Tuning an antibody Fv against an HMA domain

The target, an HMA domain-containing protein from Pseudomonadota, poses a problem of mixed chemistry. Its site sets a phenylalanine, two cysteines and small nonpolar residues among lysines and acidic side chains, so a binder must cover a greasy surface without stranding charges away from water. Every structure here is computed, and every verdict on binding comes from calculation rather than experiment.

Target sequence: MKTRTFIAALSLGALSIGQTWAAQTIKMQVDGLVCAFCGSAIEKKLRSNAATDDVLVSLEHKIVALSLKDGQDLADDLLRKQITDAGYLVKSIERVPDTLDSLRAGLKAR

Starting design: VH: QVQLVQSGSEVKKPGASVTVSCKASGYNFENLFIHWVRQAPGQGLEWIGWIFIDVDLKNYGQKFEDRVSMTRETSISTAYMELRSLRSDDTAVYYCLTVYLHGPIVQFYWGQGTLVTVSS VL: DIQMTQSPSTLSASVGDRVTITCRASQTILSFLAWYQQKPGKAPNILIYKASNLQNGVPARFSGGGSGTEFTLTISGLQPDDFATYYCQQMYSDYVTFGQGTKVEIK

Predicted starting complex, target first:
């Protein structure tokens, strides 16, 4: 009874920041892409993290994004290192509420 | 100083295999893509495949997929290309090409080449 | 596979000339193109990566341009040392391809 009632309802108002979207998407703006096979390497490195659910690499839009497994996170410094070691510069890192499917759809429409 | 040093020339008979090595010095070997490229006498450059050392990710040209293997030994900073079932038209100089990418640093270096001659 | 077509196949020019080599891709490769110089009996050397970025240590007389399907390598003020064959290479696909080469002969 209690678990059903409240896990769903607690996401209102002020508490949405601290709890909502713990399984968030990390979206990174990147630069310095010199090859398409660089994107394949980034994808494999990011998927090697236990916390990673899925990965999106867009060479055209200079975006690397990943979804996190429930309750997991990855440190920004780890992500910067993995991306830098694969030949990219990280311009920004942000956690966004979008799903990877939503991001994929948005990039393909443009 | 960054260097790629390849193994020496080889003479092989049809049906044999050859392994060419490429030792990288002056790099963080983990950050390398190693491409293998060949050039038959008087011809242009032909890509064979690449390996990304860090995660052992590989991609082979369709022409070579059934006959080539690319491996690495990270403890000695060395990549290997094996070509099996050799034919006379595999006679070429075989090059390794490193693509080193680390943030803003972009470097491309070719090994000195390894002549493989396949003749009866 | 993405075909890379260079023109011309052979180019004769004098020291001091400006020469331009064209590389055309069978489909867009955005800007993922490299240029190499190869002298007889030697391994190729990188000149330009990502269409227009000059590799460190390459003389400023070399420049690259273009995007999409059409790319150029320009040598401004041709020198005797520039006698060589030049190759473009696309790096857009996981399956890399080279142009057939352009031989620059100095007259």
């Amino acid at each position: 009874m209690k678990t059903r009632t409240f896990i769903a309802a607690l996401s209102l108002g002020a508490l949405s920041i601290g709890q909502t979207w713990a399984a968030q998407t990390i979206k990174m703006q990147v630069d310095g892409l010199v090859c398409a096979f660089c994107g394949s390497a980034i994808e494999k490195k990011l998927r090697s993290n236990a916390a990673t659910d899925d990965v999106l690499v867009s060479l055209e839009h200079k975006i690397v994004a990943l979804s996190l497994k429930d309750g997991q996170d990855l440190a920004d410094d780890l992500l910067r290192k993995q991306i830098t070691d694969a030949g990219y510069l990280v311009k920004s890192i942000e956690r966004v509420p979008d799903t990877l499917d939503s991001l994929r759809a948005g990039l393909k429409a443009r | 100083q960054v260097q790629l040093v390849q193994s020496g020339s080889e003479v092989k008979k049809p049906g044999a295999s050859v392994t060419v090595s490429c030792k990288a010095s002056g790099y963080n070997f983990e950050n390398l893509f190693i491409h293998w490229v060949r050039q038959a006498p008087g011809q242009g450059l032909e890509w064979i495949g690449w390996i990304f050392i860090d995660v052992d990710l590989k991609n082979y040209g369709q022409k070579f997929e059934d006959r080539v293997s690319m491996t690495r030994e990270t403890s000695i900073s060395t990549a290997y290309m094996e070509l099996r079932s050799l034919r006379s038209d595999d006679t070429a100089v075989y090059y390794c090409l490193t693509v080193y990418l680390h943030g803003p640093i972009v470097q491309f270096y070719w090994g000195q080449g390894t002549l493989v001659t396949v003749s009866s | 596979d993405i075909q890379m077509t260079q023109s011309p196949s052979t180019l004769s020019a004098s020291v001091g000339d400006r020469v331009t080599i064209t590389c055309r891709a069978s489909q867009t490769i955005l800007s993922f193109l490299a240029w190499y110089q190869q002298k007889p009996g030697k391994a190729p050397n990188i000149l330009i990566y990502k269409a227009s970025n000059l590799q460190n240590g390459v003389p400023a007389r070399f420049s690259g341009g273009g995007s999409g399907t059409e790319f150029t390598l320009t040598i401004s003020g041709l020198q005797p040392d520039d006698f060589a064959t030049y190759y473009c290479q696309q790096m857009y696909s996981d399956y890399v391809t080279f142009g057939q080469g352009t031989k620059v002969e100095i007259k």

Numbering is sequential along each chain. Binder residues are marked VH or VL, and unmarked residues belong to the target. Each variant is made from the running best, initially the starting design, and compared with it.

Q: What happens with VH D54S plus VL Y49R, D94N and V96D?

A: Predicted affinity is far lower, and no reliable pose emerges. Originally, VH Asp54 forms a salt bridge with Lys45, VL Tyr49 touches Val34, VL Asp94 hydrogen-bonds to Ser40, and VL Val96 lies against Phe37. Removing an ion pair and putting a charge beside a phenyl ring are both plausible costs.

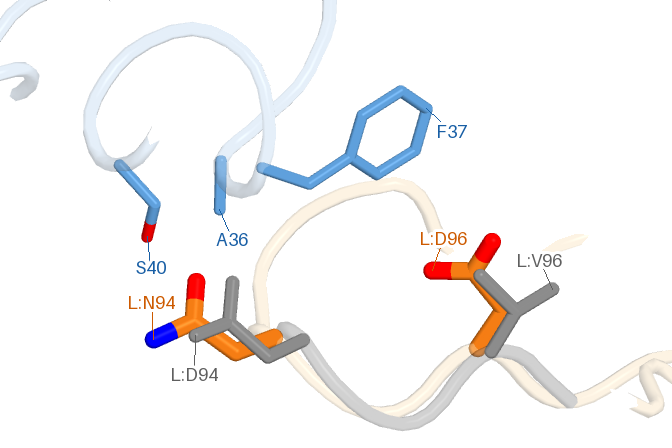
VL D94N and V96D are laid onto the earlier pose near Ala36, Phe37 and Ser40, with old side chains gray, new ones orange and target residues blue. Only one of the repeated predictions is pictured each time, with dashes for its possible hydrogen bonds; some don't hold up in repeat predictions, and the text doesn't count them.

Q: How do VH L57D and V106L fare?

A: They come out far behind in the prediction. VH Asp57 in CDR-H2 gains a salt bridge to Lys44 but gives up Ser40, while VH Leu106 still meets Val34. CDR-H3 also loses its packing against Gly87 and Leu89, so the new ion pair apparently cannot repay what is lost.

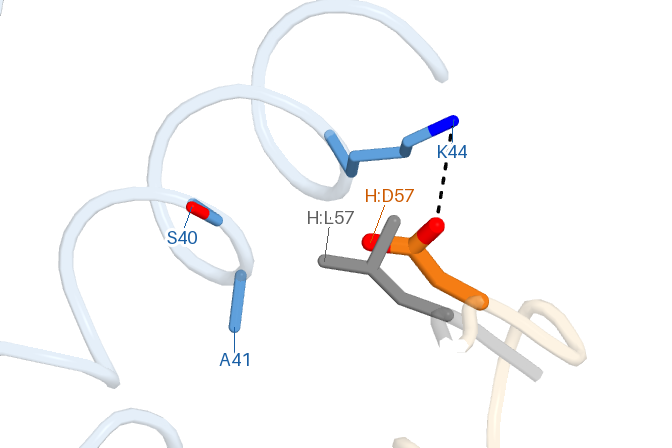
VH L57D is shown with Ser40, Ala41 and Lys44.

Q: What about VH D54W with VL L30N?

A: By the model, this variant is much less likely to bind, and its placement is uncertain. Tryptophan cannot reproduce the salt bridge to Lys45, though replacing VL Leu30, which rests against Glu60, may also matter.

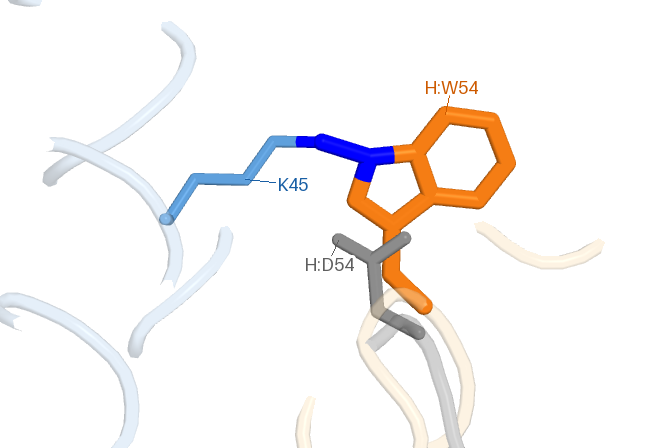
VH D54W appears beside Lys45.

Q: What follows from VH W50D and V106I?

A: Predicted affinity falls steeply, leaving no dependable pose. In the running best, VH Trp50 contacts Phe37 and VH Val106 contacts Val34. Exchanging a large aromatic for an acid seems more disruptive than lengthening valine by one carbon, but neither is tested alone.

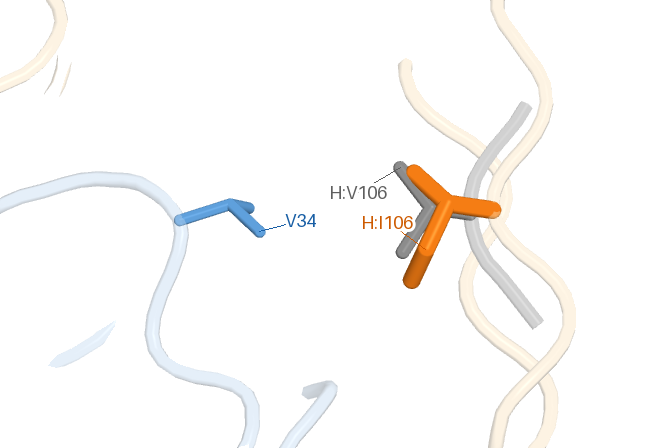
VH V106I is overlaid on the earlier pose beside Val34.

Q: How do VL L30K and M91L compare?

A: They come out behind in the prediction. VL Lys30 only grazes Glu60, despite their opposite charges. VL Leu91 preserves the contacts with Cys35 and Phe37 and the backbone hydrogen bond to Ala36, but losses elsewhere include the bond from VL Asp94 to Ser40.

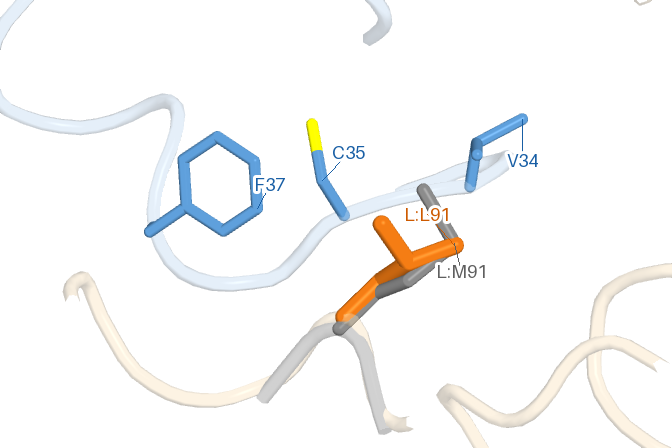
VL M91L is shown near Val34, Cys35 and Phe37, with the old binder laid onto the new pose.

Q: What do VH V55I and G103Y do?

A: Predicted affinity is higher, and both are carried forward. Where glycine merely skimmed the target, VH Tyr103 in CDR-H3 lies against Asp31, Tyr88 and Leu89 and makes a backbone hydrogen bond with Gly87. VH Ile55 still touches Lys44, though the hydrogen bond there is gone. The added coverage may explain the gain.

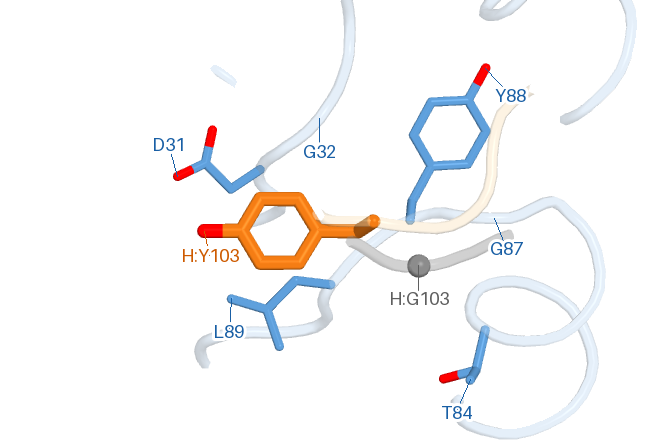
VH G103Y appears among Asp31, Gly87, Tyr88 and Leu89.

Q: What comes of VH L101I and P104G?

A: The pair is less likely to bind, by the model. VH residue 101 shifts from Cys38 and Tyr88 to Leu33 and Gly87, while VH residue 104 has no lasting contact in either form. Neighboring VH Tyr103 loses Asp31, Tyr88 and its backbone bond, suggesting that the loop rearranges.

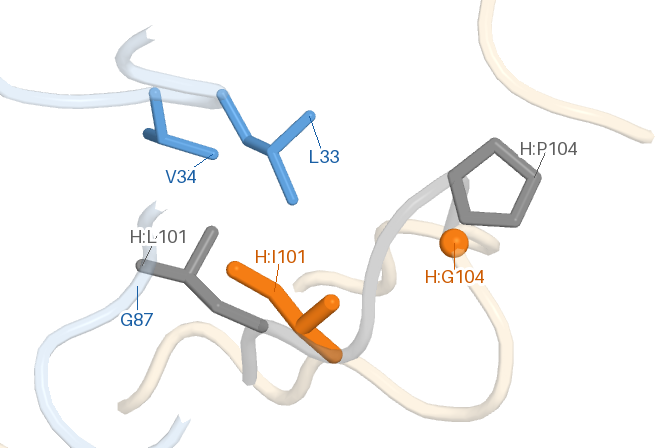
VH L101I and P104G are shown near Leu33, Val34 and Gly87, with the old binder laid onto the new pose.

Q: And VH D54I with L57G?

A: This variant falls far behind in the prediction, with no trustworthy pose. The substitutions remove both the acid that pairs with Lys45 and the leucine that leans on Lys44, probably loosening CDR-H2's hold on the helix.

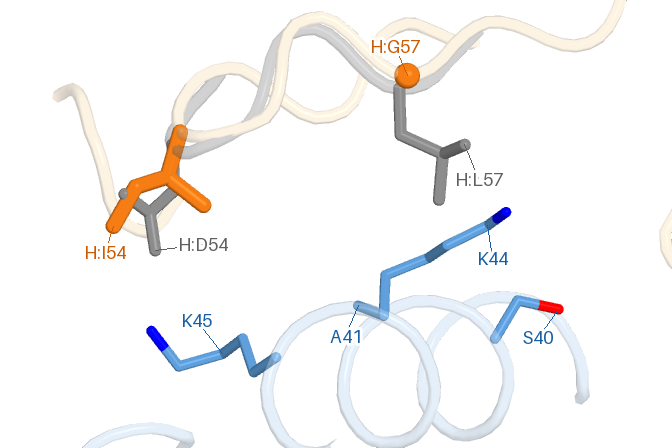
VH D54I and L57G are overlaid on the earlier pose near Ser40, Ala41, Lys44 and Lys45.

Q: What is the effect of VH L101H and VL F32V?

A: Predicted affinity is lower. VH His101 keeps Cys38 and Tyr88, adds Val34 and hydrogen-bonds to Tyr88. In CDR-L1, however, VL Phe32 covered Val34, Cys35 and Leu59, and valine scarcely reaches the first two. Losing that ring may outweigh the histidine's gains.

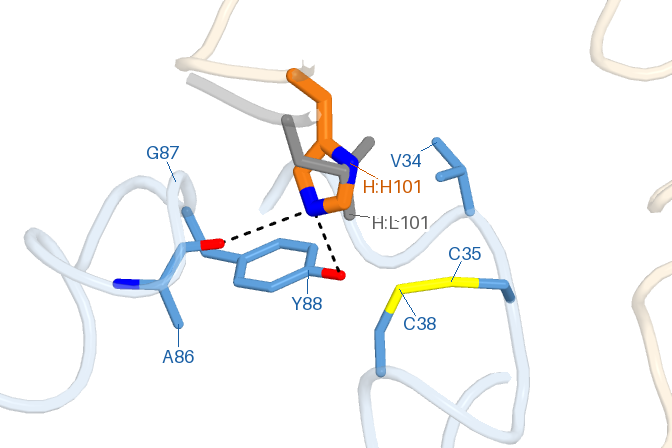
VH L101H is drawn with Val34, Cys38 and Tyr88.

Q: How do VH N31Y, L32S, L57Y and L101I fare together?

A: They come out ahead in the prediction and become the running best. In CDR-H1, VH Tyr31 turns a glancing contact with Asp85 into packing and hydrogen-bonds to Lys81, while VH residue 32 still makes no steady contact. VH Tyr57 extends beyond Lys44 to Ser40 and Ala41, and VH Ile101 trades Cys38 and Tyr88 for Val34 and Gly87. VH His102 gains a bond to Asp85 as VH Tyr103 loses its bond to Gly87. The new rings plausibly help, though no substitution is isolated.

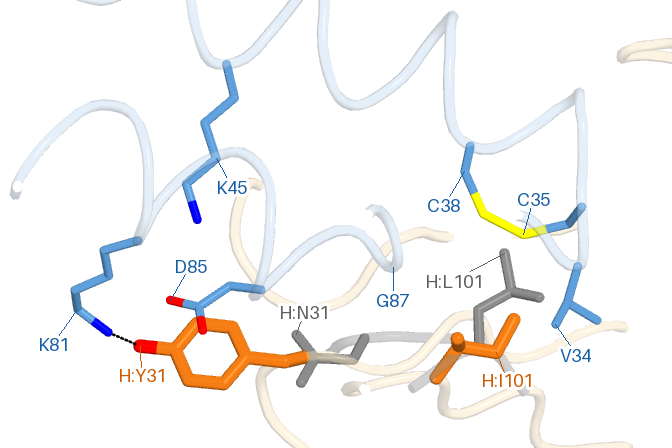
VH L101I and N31Y appear with Val34, Lys81, Asp85 and Gly87.

Q: What happens with VH F52Y and P104G?

A: Binding is more likely, by the model, and both are kept. VH Tyr52 stays on Ala41 but leaves Ala86. VH Gly104 forms a backbone hydrogen bond with Gly87, and VH Tyr103 regains its own, although the Lys81 bond disappears. Glycine offers flexibility and an amide hydrogen that proline lacks. The same substitution made no such bond earlier, so its effect seems to depend on its surroundings.

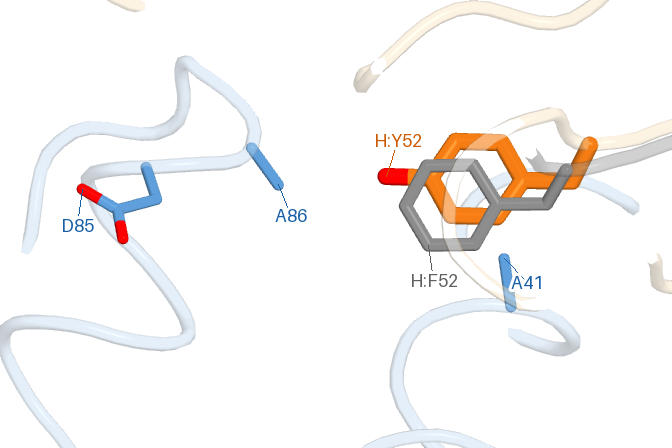
VH F52Y is shown with Ala41, Asp85 and Ala86.

Q: What about VH Y31N and VL F32Y?

A: Predicted affinity drops. VH Asn31 keeps Ala86 but swaps packing against Asp85 for a bond to its backbone. VL Tyr32 retains Val34 and Leu59 and adds bonds to the backbones of Leu59 and Glu60. These contacts do not readily explain the result, though polar groups pay a price for shedding water.

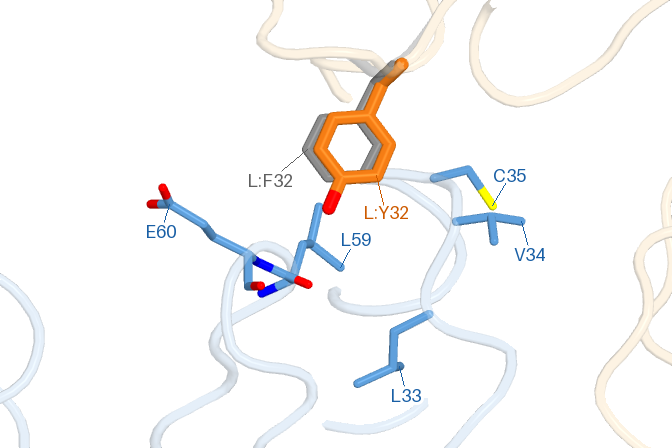
VL F32Y is drawn near Val34, Leu59 and Glu60.

Q: How do VH D54E and G104R compare?

A: They come out behind in the prediction. VH Glu54 maintains the salt bridge to Lys45, and VH Arg104 makes another with Asp31. However, Gly87 loses its backbone bond with VH residue 104 and its contact with VH Ile101, so a close loop fit may matter more than an extra ion pair.

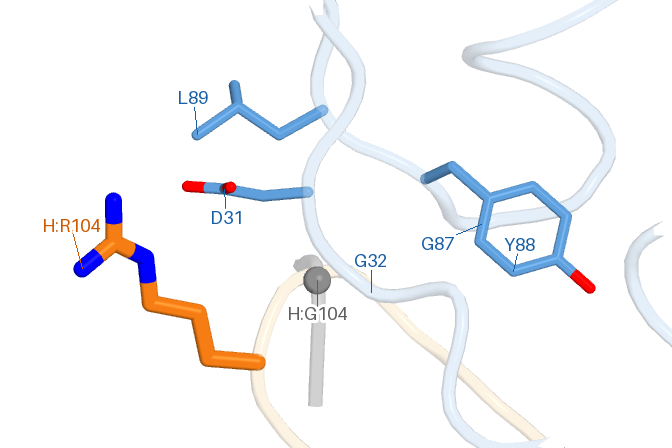
VH G104R appears with Asp31, Gly87, Tyr88 and Leu89.

Q: What follows from VH F33Y and W50I with VL F32L and Y92F?

A: The variant is far less likely to bind, by the model, and has no credible pose. Beforehand, VH Phe33 covers Phe37, Cys38 and Ala41, VH Trp50 flanks Phe37, VL Phe32 meets Val34 and Leu59, and VL Tyr92 brushes Ala36. Altering so much aromatic surface probably spoils the fit.

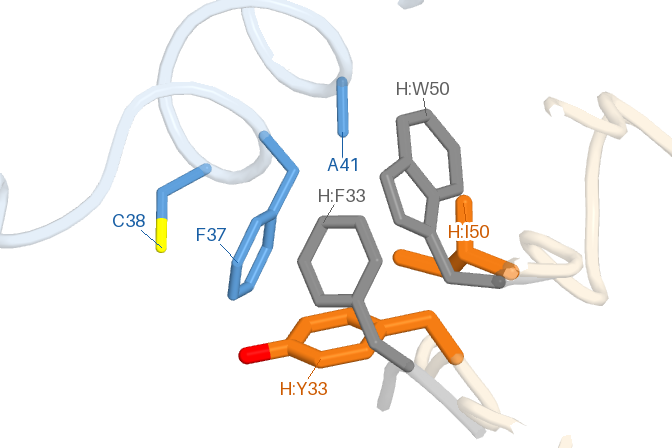
VH F33Y and W50I are overlaid on the earlier pose near Phe37, Cys38 and Ala41.

Q: What do VH H35Y and Y103N do?

A: Predicted affinity is much lower. VH Tyr35 touches Phe37 as histidine did, but Phe37 loses its contact with VH Val99 and its backbone bond from VL Asp94, perhaps through crowding. VH Asn103 gives up the Gly87 bond and finds no stable partner.

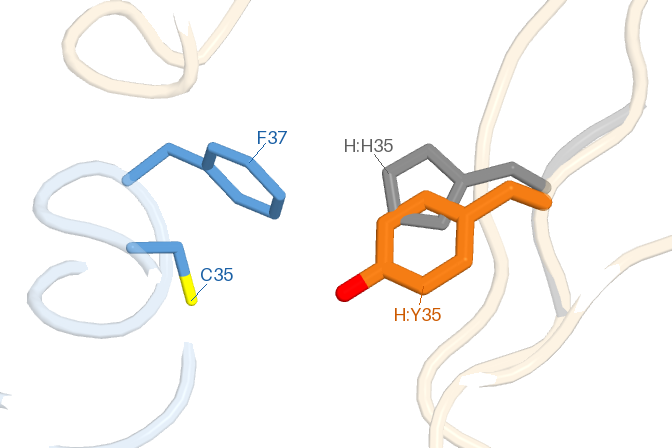
VH H35Y is shown near Cys35 and Phe37, with the old binder laid onto the new pose.

Q: What comes of VH Y31E and D54T?

A: They land far behind in the prediction, without a reliable pose. An acid replaces the ring lying against Asp85 and Ala86, where it may be repelled, and threonine has no charge to offer Lys45.

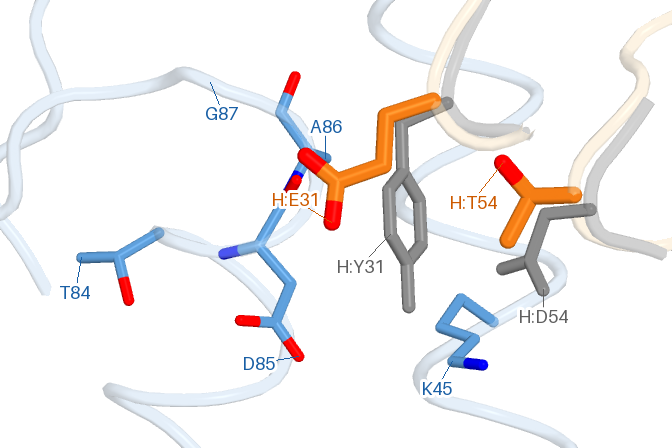
VH Y31E and D54T are overlaid on the earlier pose near Lys45, Asp85 and Ala86.

The best design overall carries VH N31Y, L32S, F52Y, V55I, L57Y, L101I, G103Y and P104G, with VL unchanged. Its predicted affinity is far higher than the starting design's, and its interface is modelled with confidence.

Final design: VH: QVQLVQSGSEVKKPGASVTVSCKASGYNFEYSFIHWVRQAPGQGLEWIGWIYIDIDYKNYGQKFEDRVSMTRETSISTAYMELRSLRSDDTAVYYCLTVYIHYGIVQFYWGQGTLVTVSS VL: DIQMTQSPSTLSASVGDRVTITCRASQTILSFLAWYQQKPGKAPNILIYKASNLQNGVPARFSGGGSGTEFTLTISGLQPDDFATYYCQQMYSDYVTFGQGTKVEIK

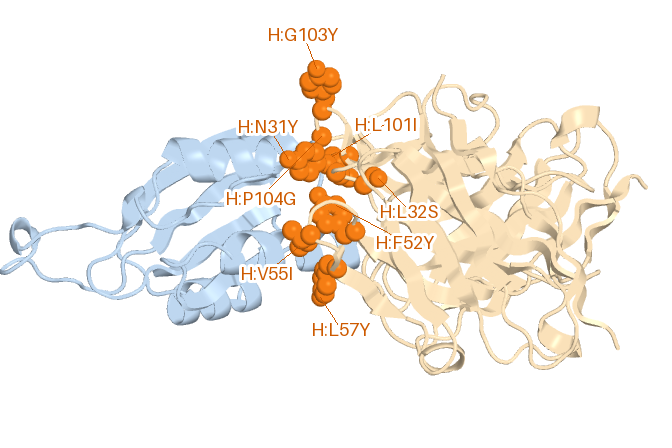
The final complex shows the target in pale blue and the binder in pale orange, with substituted side chains as orange spheres.

The predictions favor a largely nonpolar enclosure for Phe37, built from VH Phe33, His35, Trp50 and Val99 with VL Met91 and Val96, and edged by hydrogen bonds from VL Asp94. Around it, they favor VH Asp54 opposite Lys45, VH Ile55 and Tyr57 along Lys44, VH Tyr31 against Asp85, and VL Phe32 over Val34 and Leu59. In CDR-H3, they favor VH Ile101 beside Tyr88, with VH Tyr103 and Gly104 bonding backbone to backbone with Gly87.

They disfavor variants that remove the charge at VH 54, put acids or extra bulk beside Phe37, shrink the contacting aromatic rings, or gain polar contacts at the expense of packing. Because the substitutions come in groups, each of these preferences remains an inference.